The target is ureidoglycolate lyase from Pseudomonadota, possibly a single domain of it: MTTVLATTPASGGTPVLHRLSIQPLTAEAFARFGDVIESAGHAPIQINHGMTERYHALAQVDTGGAEGHALINLFHALPYELPLRLEEMERHPLGSQAFVPLQETPFIVVVAAAGESVQPCDLQAFVTNGRQGVNYHRGIWHHSLIALQASARFIVVDRGGPGHNCDVVAIGDGCGVLLELPDAG

The starting binder is a nanobody (VHH) of 125 residues: QVQLQESGGGLVQPGGSLRLSCAASGFTSLIKAMGWFRQAPGKEREFVAASGRKTGSTNYADSVKGRFTISTDNAKNTVYLQMNSLNSGDTAVYYCAAHLGHYFTLADLDDYGYWGQGTQVTVSS

Folding the sequences together gives this model.
Amino acid sequence: MTTVLATTPASGGTPVLHRLSIQPLTAEAFARFGDVIESAGHAPIQINHGMTERYHALAQVDTGGAEGHALINLFHALPYELPLRLEEMERHPLGSQAFVPLQETPFIVVVAAAGESVQPCDLQAFVTNGRQGVNYHRGIWHHSLIALQASARFIVVDRGGPGHNCDVVAIGDGCGVLLELPDAG
Amino acid sequence: QVQLQESGGGLVQPGGSLRLSCAASGFTSLIKAMGWFRQAPGKEREFVAASGRKTGSTNYADSVKGRFTISTDNAKNTVYLQMNSLNSGDTAVYYCAAHLGHYFTLADLDDYGYWGQGTQVTVSS
């Protein structure tokens, strides 16, 4: 078999492009990385004389102590096409970051547990069902937002304040990781 | 990941000039901005100058504006700081820094995730 992308075959060693399959997002599967924000599977509290259902405490915003504060942001995202080459991962060591869709729109989250480094084998990828948000816990490695549909909009809640709060690393020794749907082949 | 190496520091008389260099190596394609910070004895590290890699935009601290010029050589992954009209207030260790995140105010020390070991600049009276 020949690779169409190979332009310098004599440069030593054949590069290995790691492949990452996407699975449905569930709170159980995501629990070691963060919170899934959704009403499904939760009992609401009736408030406002019965006119409002409150789904209490689906996630807790972590701002890292007295010098941090919560920010509410809007993200307007352009869609990605799959398969997608992931070249970098990021983390926020001083706080959490939540992504809540403003409309029914599935998106992909790619994560790894907190740690000094991240390797392709540490990655897990999830696709939301369109009605789910996520909250990345402090220090969890994640890829930037991967929207799948045009005009995807999100409320993003994260930390403002002093201190370095965005570490970025190359993944796959600079070769990246290929993100693909199981049935996209 | 990214390594930064400064050079070009030294001893200079008041009114003199020096040119600092900072070479980046490793995964340099991820760098969004490079800048210079300095730290005098007993003082906090402060912003000097920075340049955005994609935009070419520059920012300078007020204390160096008009005297210092930041420039880049993308082919060598190197950023330079031309320092003219030096005075005793410029004596410090100068650090090169690289910013890989998507947030860019250029002047905020907290945005920079990779740092060099520093090069001493001394302006003798």
């Amino acid at each position: 078999m020949t690779t169409v992308l190979a332009t310098t075959p004599a440069s030593g060693g054949t590069p290995v492009l790691h492949r990452l399959s996407i699975q449905p997002l569930t709170a159980e599967a995501f629990a070691r990385f963060g919170d899934v924000i959704e009403s499904a599977g939760h009992a609401p509290i009736q408030i406002n004389h019965g006119m409002t259902e409150r789904y209490h405490a689906l996630a807790q915003v972590d701002t890292g102590g007295a010098e941090g504060h919560a920010l509410i942001n809007l993200f307007h995202a352009l869609p990605y096409e799959l398969p997608l080459r992931l070249e970098e991962m990021e983390r926020h060591p001083l706080g959490s970051q939540a992504f809540v869709p403003l409309q029914e729109t599935p998106f992909i989250v790619v994560v790894a547990a907190a740690g000094e480094s991240v390797q392709p084998c540490d990655l897990q990828a999830f696709v939301t069902n369109g009605r789910q948000g996520v909250n990345y816990h402090r220090g969890i490695w994640h890829h930037s937002l991967i929207a799948l549909q045009a005009s995807a909009r999100f409320i993003v809640v994260d930390r403002g304040g002093p201190g370095h709060n965005c570490d970025v690393v190359a993944i796959g020794d600079g070769c990246g990781v290929l993100l693909e749907l199981p049935d996209a082949g | 990941q990214v390594q930064l190496q400064e050079s070009g520091g030294g001893l200079v008389q008041p009114g003199g000039s020096l040119r600092l260099s900072c070479a980046a190596s490793g995964f340099t394609s991820l760098i969004k901005a490079m800048g210079w910070f300095r730290q005098a004895p007993g003082k906090e590290r402060e912003f000097v100058a920075a340049s955005g890699r994609k935009t070419g935009s520059t920012n300078y601290a007020d204390s160096v504006k008009g005297r210092f010029t930041i420039s880049t050589d993308n082919a060598k992954n190197t950023v330079y700081l031309q320092m003219n009209s030096l005075n005793s207030g410029d004596t410090a260790v100068y650090y090169c820094a690289a910013h890989l995140g998507h947030y860019f105010t250029l002047a905020d020390l907290d945005d920079y995730g990779y740092w060099g070991q520093g090069t001493q600049v001394t302006v003798s009276s």

The site on the target comprises E88, E90, V168, V169 and A170 in strands, along with E87, G161 through C166, D173 and G174 in loops. It mixes acidic side chains, small hydrophobic ones and glycine-rich backbone. All structures and effects on binding described here come from a structure prediction model, and none is measured in a laboratory.

Numbering runs sequentially along each chain and follows no antibody scheme. Every mutation is in the binder, whose variable loops are CDR1, CDR2 and CDR3. Each trial is made from, and compared with, the working design, meaning the best so far. At first this is the starting nanobody, which the model cannot place reliably on the target.

What happens when CDR3 takes Y103→R, D110→E and D111→E?

The combination is expected to hurt. It trades an aromatic ring for a positive charge and lengthens two acidic side chains. Neither version has a dependable position on the target, so contacts cannot explain the difference, and the mutations are dropped.

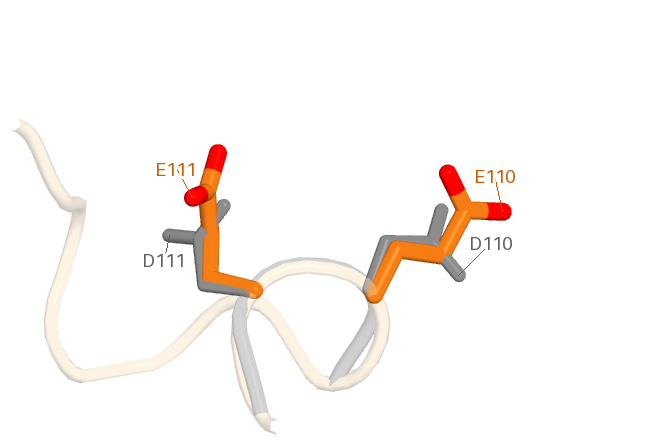
D110→E and D111→E, with the old binder laid onto the new pose; close-ups show old side chains gray, new ones orange and target residues blue, though none is near enough to draw here. Here and below, any dashes link polar atoms that lie close in one sampled model; the discussion ignores those that don't recur across predictions.

How do H102→Y, Y103→H and Y112→L fare together?

They come out behind in the prediction and are set aside. Neighboring histidine and tyrosine residues swap places in CDR3, and another tyrosine gives way to an aliphatic side chain. The binding mode is uncertain before and after, leaving no contacts to compare.

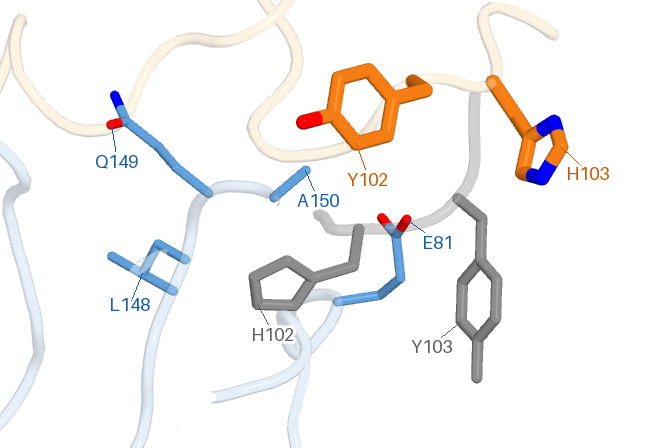
H102→Y and Y103→H near target E81, L148, Q149 and A150, with the old binder laid onto the new pose.

What does Y103→F do alone?

Its predicted effect is negative, so Y103 stays. This CDR3 mutation keeps the ring and removes only the hydroxyl. With neither binder convincingly docked, there is no telling whether that hydroxyl meets the target.

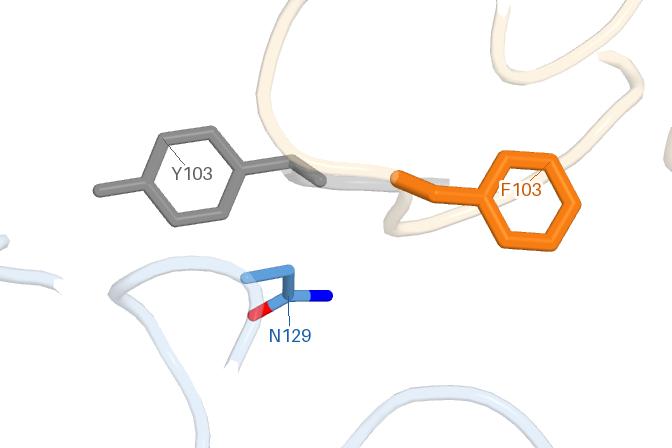
Y103→F near target N129, with the old binder superimposed on the new pose.

What about F27→Y in CDR1 with G113→M in CDR3?

The variant is a poorer predicted binder. One position gains a hydroxyl, and the other exchanges flexible glycine for a long hydrophobic side chain. Placement is still too uncertain to offer a reason, and the starting sequence remains the working design.

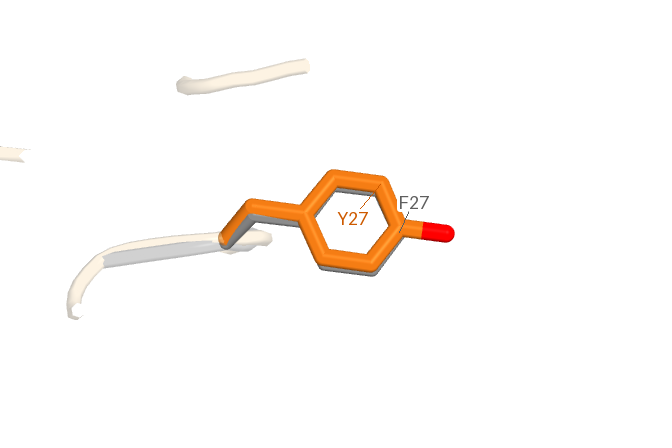
F27→Y, with the old binder laid onto the new pose and no target residue close enough to draw.

What follows from Y114→N, at the end of CDR3?

This mutation is expected to help, and it enters the working design. The nanobody now settles into a pose whose contacts can be read, yet N114 itself has no consistent partner on the target. Replacing a bulky ring with a small amide may alter how CDR3 sits, but direct contacts do not explain the gain.

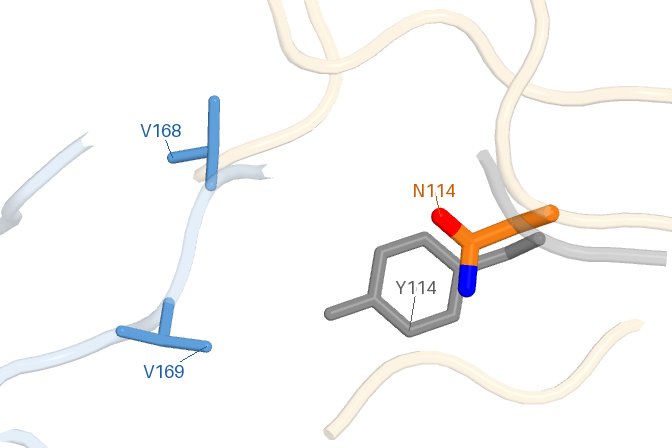
Y114→N, with target V168 and V169.

How does the design respond to H102→Y alone?

It falls far behind in the prediction, and H102 is kept. In the working design, this CDR3 histidine grazes target E88, E90 and S144. With tyrosine there, the model can no longer place the binder reliably. The larger ring may fit poorly in this polar spot, and it cannot take on a positive charge beside the glutamates as histidine can.

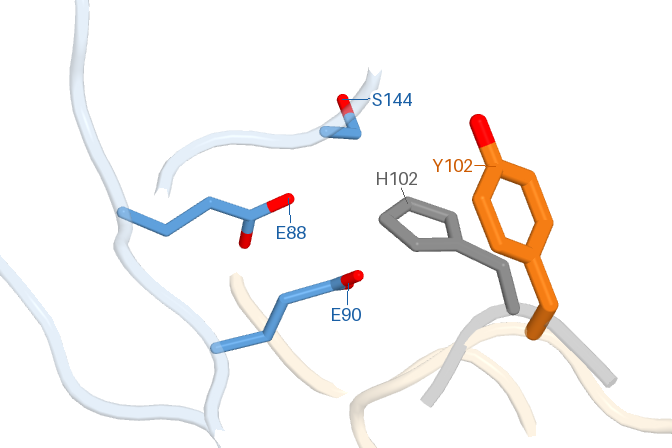
H102→Y, with target E88, E90 and S144.

What comes of pairing D110→S with Y112→W in CDR3?

The pair is predicted to be strongly deleterious and is discarded. Binder D110 rests against target G163 and hydrogen-bonds to its backbone, while its own backbone bonds to target H164. Binder Y112 only brushes H164. The variant has no trustworthy pose. Serine may be too short to reach G163, or tryptophan too bulky beside the loop, and the trial cannot separate these possibilities.

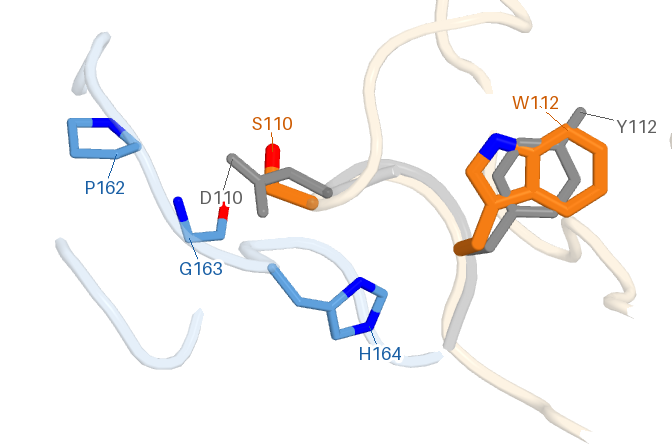
D110→S and Y112→W beside target P162, G163 and H164, with the variant laid onto the earlier design's pose.

What if CDR1 takes F27→H and S29→F while CDR3 takes F104→G?

The result is a better predicted binder, and all three mutations carry forward. Binder F27 lies against target A170, D173 and G174. Its replacement, H27, stays against A170 and D173 and adds a hydrogen bond to D173. Where S29 has no lasting contact, F29 covers target A170 and G174. Position 104 makes no steady contact in either form. A donor beside the acid and a ring over the small residues plausibly suit this patch, though no single mutation can be credited.

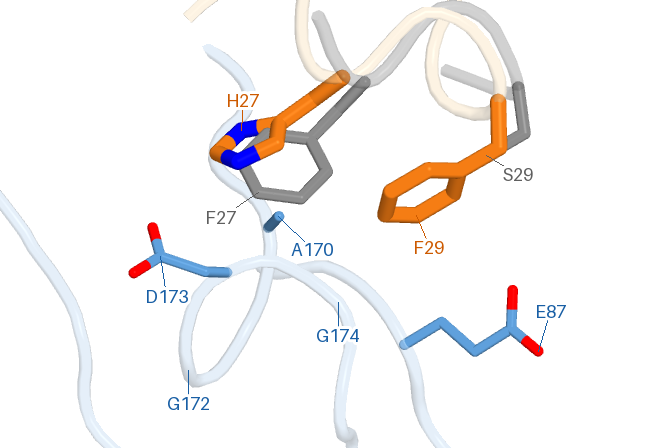
F27→H and S29→F, with target E87, A170, G172, D173 and G174.

Where do G101→N, D110→G and D111→L in CDR3 leave the design?

They are expected to hurt badly, and none is kept. Binder G101 skims target C166 and V168, D111 skims H164, and D110 holds the hydrogen bonds to G163 and H164. After the mutations, the placement becomes unreliable. Losing the D110 side chain is a plausible cause, although added bulk at 101 or lost charge at 111 could contribute.

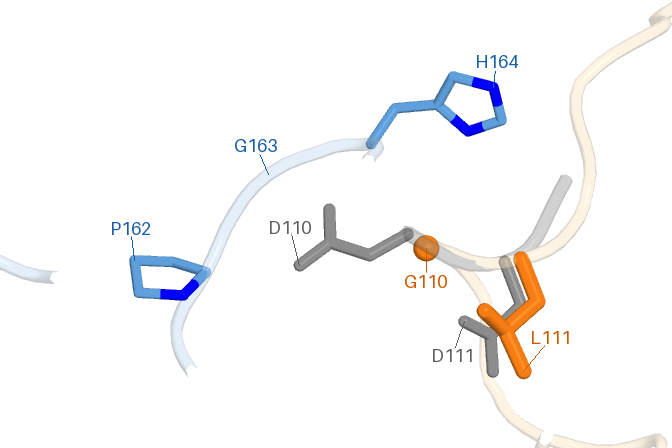
D110→G and D111→L, with target P162, G163 and H164.

What is the effect of H27→F and F29→T in CDR1, with G101→S in CDR3?

The predicted effect is negative, so the working design stands. F27 still meets target A170 and D173 but lacks the hydrogen bond, and T29 gives up the ring's contacts with A170 and G174. S101 sits more fully against target C166 than glycine does, which apparently fails to offset the CDR1 losses.

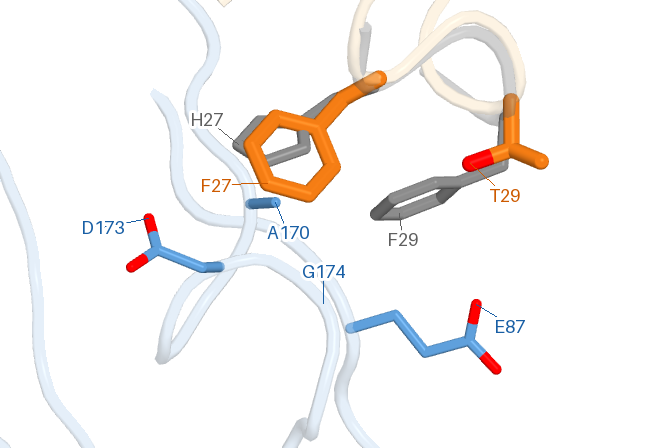
H27→F and F29→T, with target E87, A170, D173 and G174.

How does L30→N in CDR1 turn out?

It gives a much poorer predicted binder and is dropped. Binder L30 nestles against target E88, V169 and A170, whereas the asparagine variant finds no dependable pose. The two side chains are similar in size, which suggests that leucine's nonpolar surface matters against these strands.

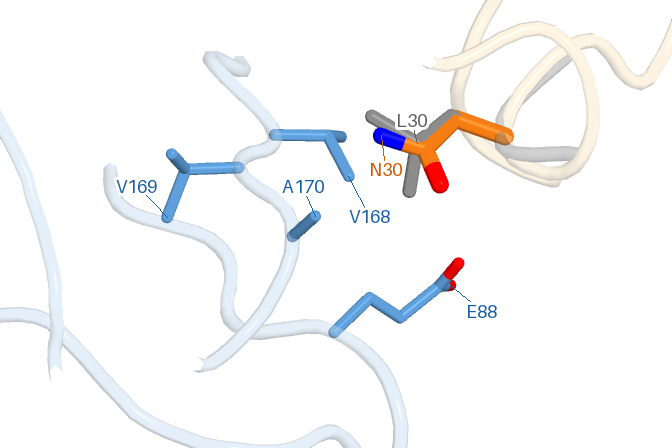
L30→N beside target E88, V168, V169 and A170, with the variant laid onto the earlier design's pose.

And L100→D in CDR3?

It is predicted to be highly deleterious, so L100 remains. The leucine presses against target V168, and with aspartate the binding mode becomes uncertain. Burying a carboxylate against valine would strip away its water without supplying a polar partner, a likely reason for the loss.

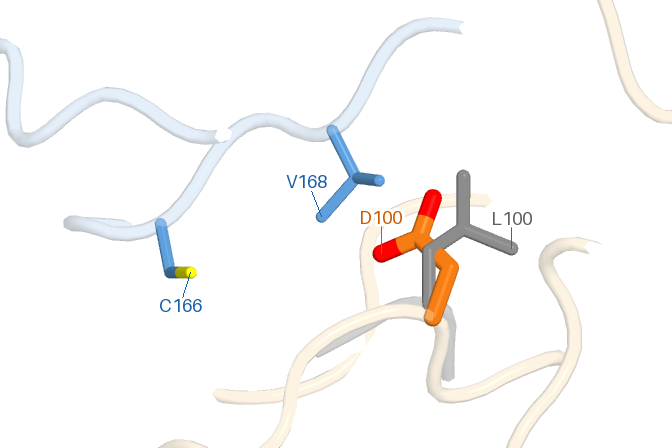
L100→D, with target C166 and V168.

What do L100→I, D110→G and G113→P do together in CDR3?

They come out far behind in the prediction and are rejected. The working design has L100 against target V168, D110 bonded to G163 and H164, and G113 just reaching H164. The variant cannot be placed with confidence. Altered branching, a missing carboxylate and a backbone constrained by proline could each be responsible.

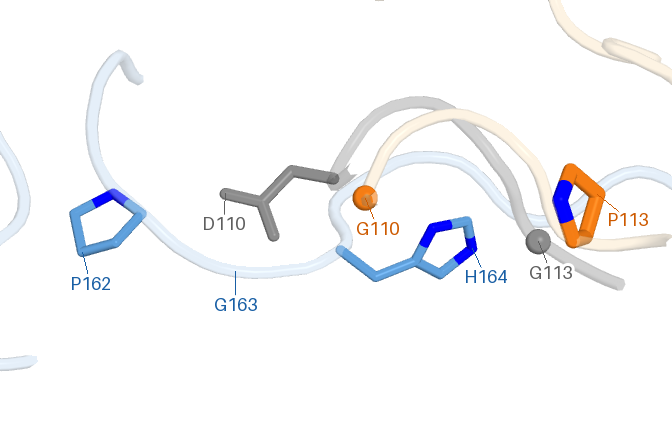
D110→G and G113→P, with target P162, G163 and H164.

What happens with H27→K, L30→K and K32→N in CDR1?

The predicted effect is strongly negative, and the set is dropped. Beforehand, binder H27 bonds to target D173, L30 lies against E88, V169 and A170, and K32 forms a salt bridge with E88. Afterward, no reliable pose remains. Extra positive charge might seem suited to an acidic site, but here it comes at the cost of a hydrophobic contact and an existing ion pair, which may explain the result.

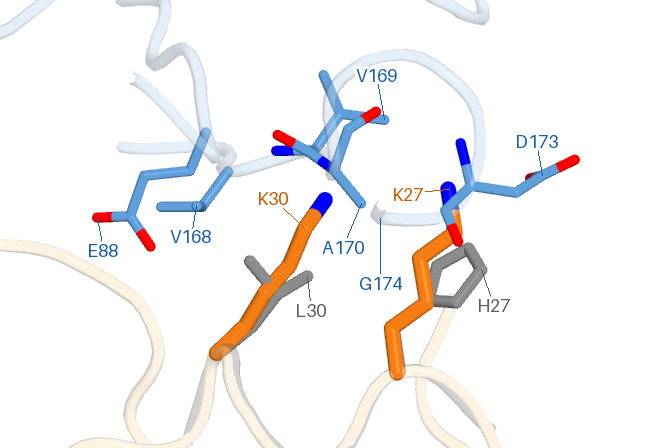
L30→K and H27→K beside target E88, V168, V169, A170, D173 and G174, with the variant laid onto the earlier design's pose.

How do G52→A in CDR2 and H99→N in CDR3 fare?

They are predicted to be beneficial, and both join the working design. Neither position touches the target consistently, before or after. The interface changes elsewhere, as binder H102 loses a hydrogen bond to target E88 and gains one to E90. This suggests an indirect effect on loop shape, which could come from either mutation or both.

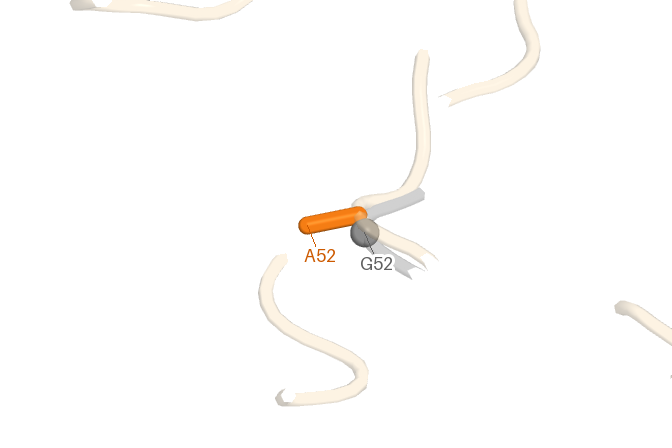
G52→A, with no target residue close enough to draw.

What about H27→D with K32→Y in CDR1?

This pair is expected to hurt a great deal and is not kept. D27 still meets target A170 but loses histidine's contact and hydrogen bond with D173. Y32 has no stable partner, so the salt bridge to target E88 is gone. Repulsion between the aspartates and loss of the ion pair are both plausible contributors.

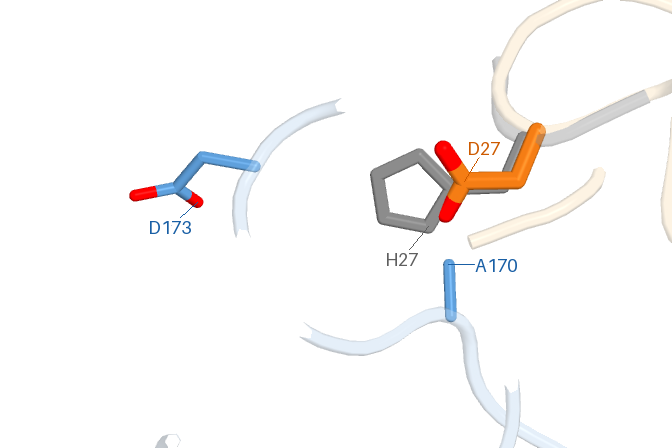
H27→D, with target A170 and D173.

What does L100→V in CDR3 change?

It makes a much poorer predicted binder, and leucine stays. V100 still contacts target V168, but over in CDR1, binder L30 loses its contact with target A170. The shorter side chain may shift how the nanobody sits. Together with the aspartate result, this suggests that position 100 needs leucine's reach as well as its hydrophobicity.

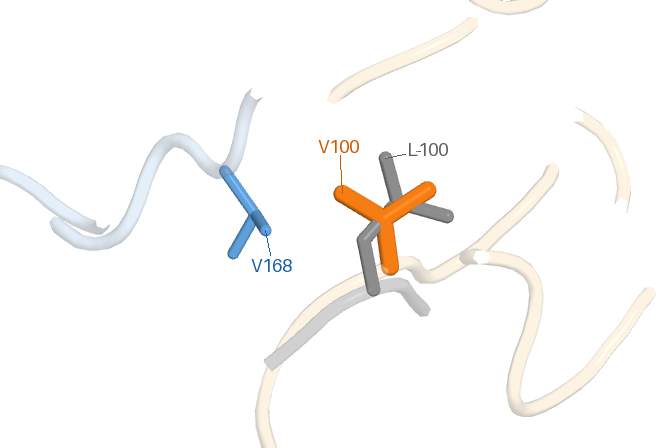
L100→V, with target V168.

How does the design take L30→F in CDR1?

It comes out far behind in the prediction, so L30 is retained. Leucine fits against target E88, V169 and A170, while the phenylalanine variant has no settled placement. The ring is hydrophobic but may be too large or rigid. Since asparagine also fares badly, both shape and nonpolar character appear to matter here.

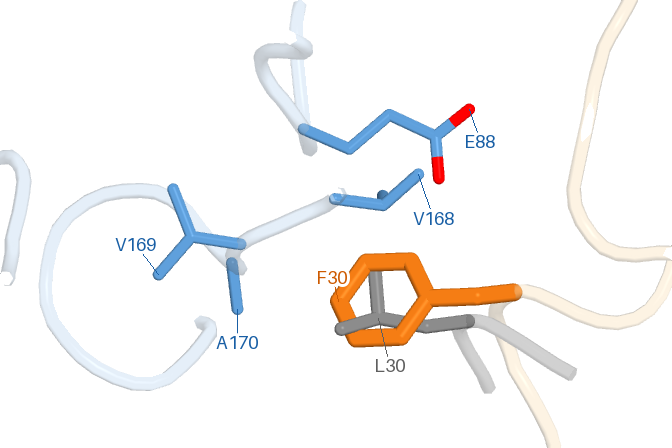
L30→F beside target E88, V168, V169 and A170, with the variant laid onto the earlier design's pose.

The best design overall carries F27→H, S29→F, G52→A, H99→N, F104→G and Y114→N. It is a far better predicted binder than the starting nanobody, and its interface is modelled with moderate confidence.

Its sequence is: QVQLQESGGGLVQPGGSLRLSCAASGHTFLIKAMGWFRQAPGKEREFVAASARKTGSTNYADSVKGRFTISTDNAKNTVYLQMNSLNSGDTAVYYCAANLGHYGTLADLDDYGNWGQGTQVTVSS

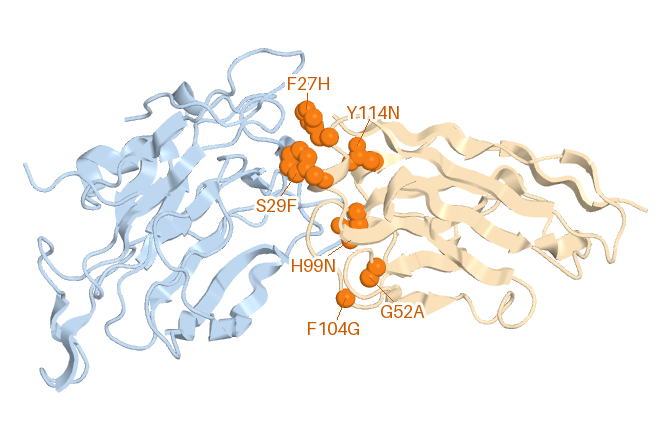
The whole final complex, with the target pale blue, the binder pale orange and the side chains that differ from the start as orange spheres.

What does this target want from a binder?

The predictions favor closely fitted hydrophobic contacts along target V168 to A170, with polar partners for the acids nearby. Binder L30 meets E88, V169 and A170, L100 meets V168, and framework Q1, never varied, rests on V169. The leucines are supported by single mutations, as is binder H102, which hydrogen-bonds to target E90 in the final design.

The predictions also favor histidine at binder position 27 to bond with target D173, an aromatic ring at 29 over A170 and G174, lysine at 32 to pair with E88, and aspartate at 110 against G163 and H164. These preferences are less certain because they come from combined mutations. Positions without steady target contacts matter too, with N114 favored on its own and A52 and N99 as a pair.

The changes to avoid, by these predictions, are polar or differently sized replacements for either leucine, tyrosine at 102, and combinations that remove K32 or D110 or place an acid opposite target D173.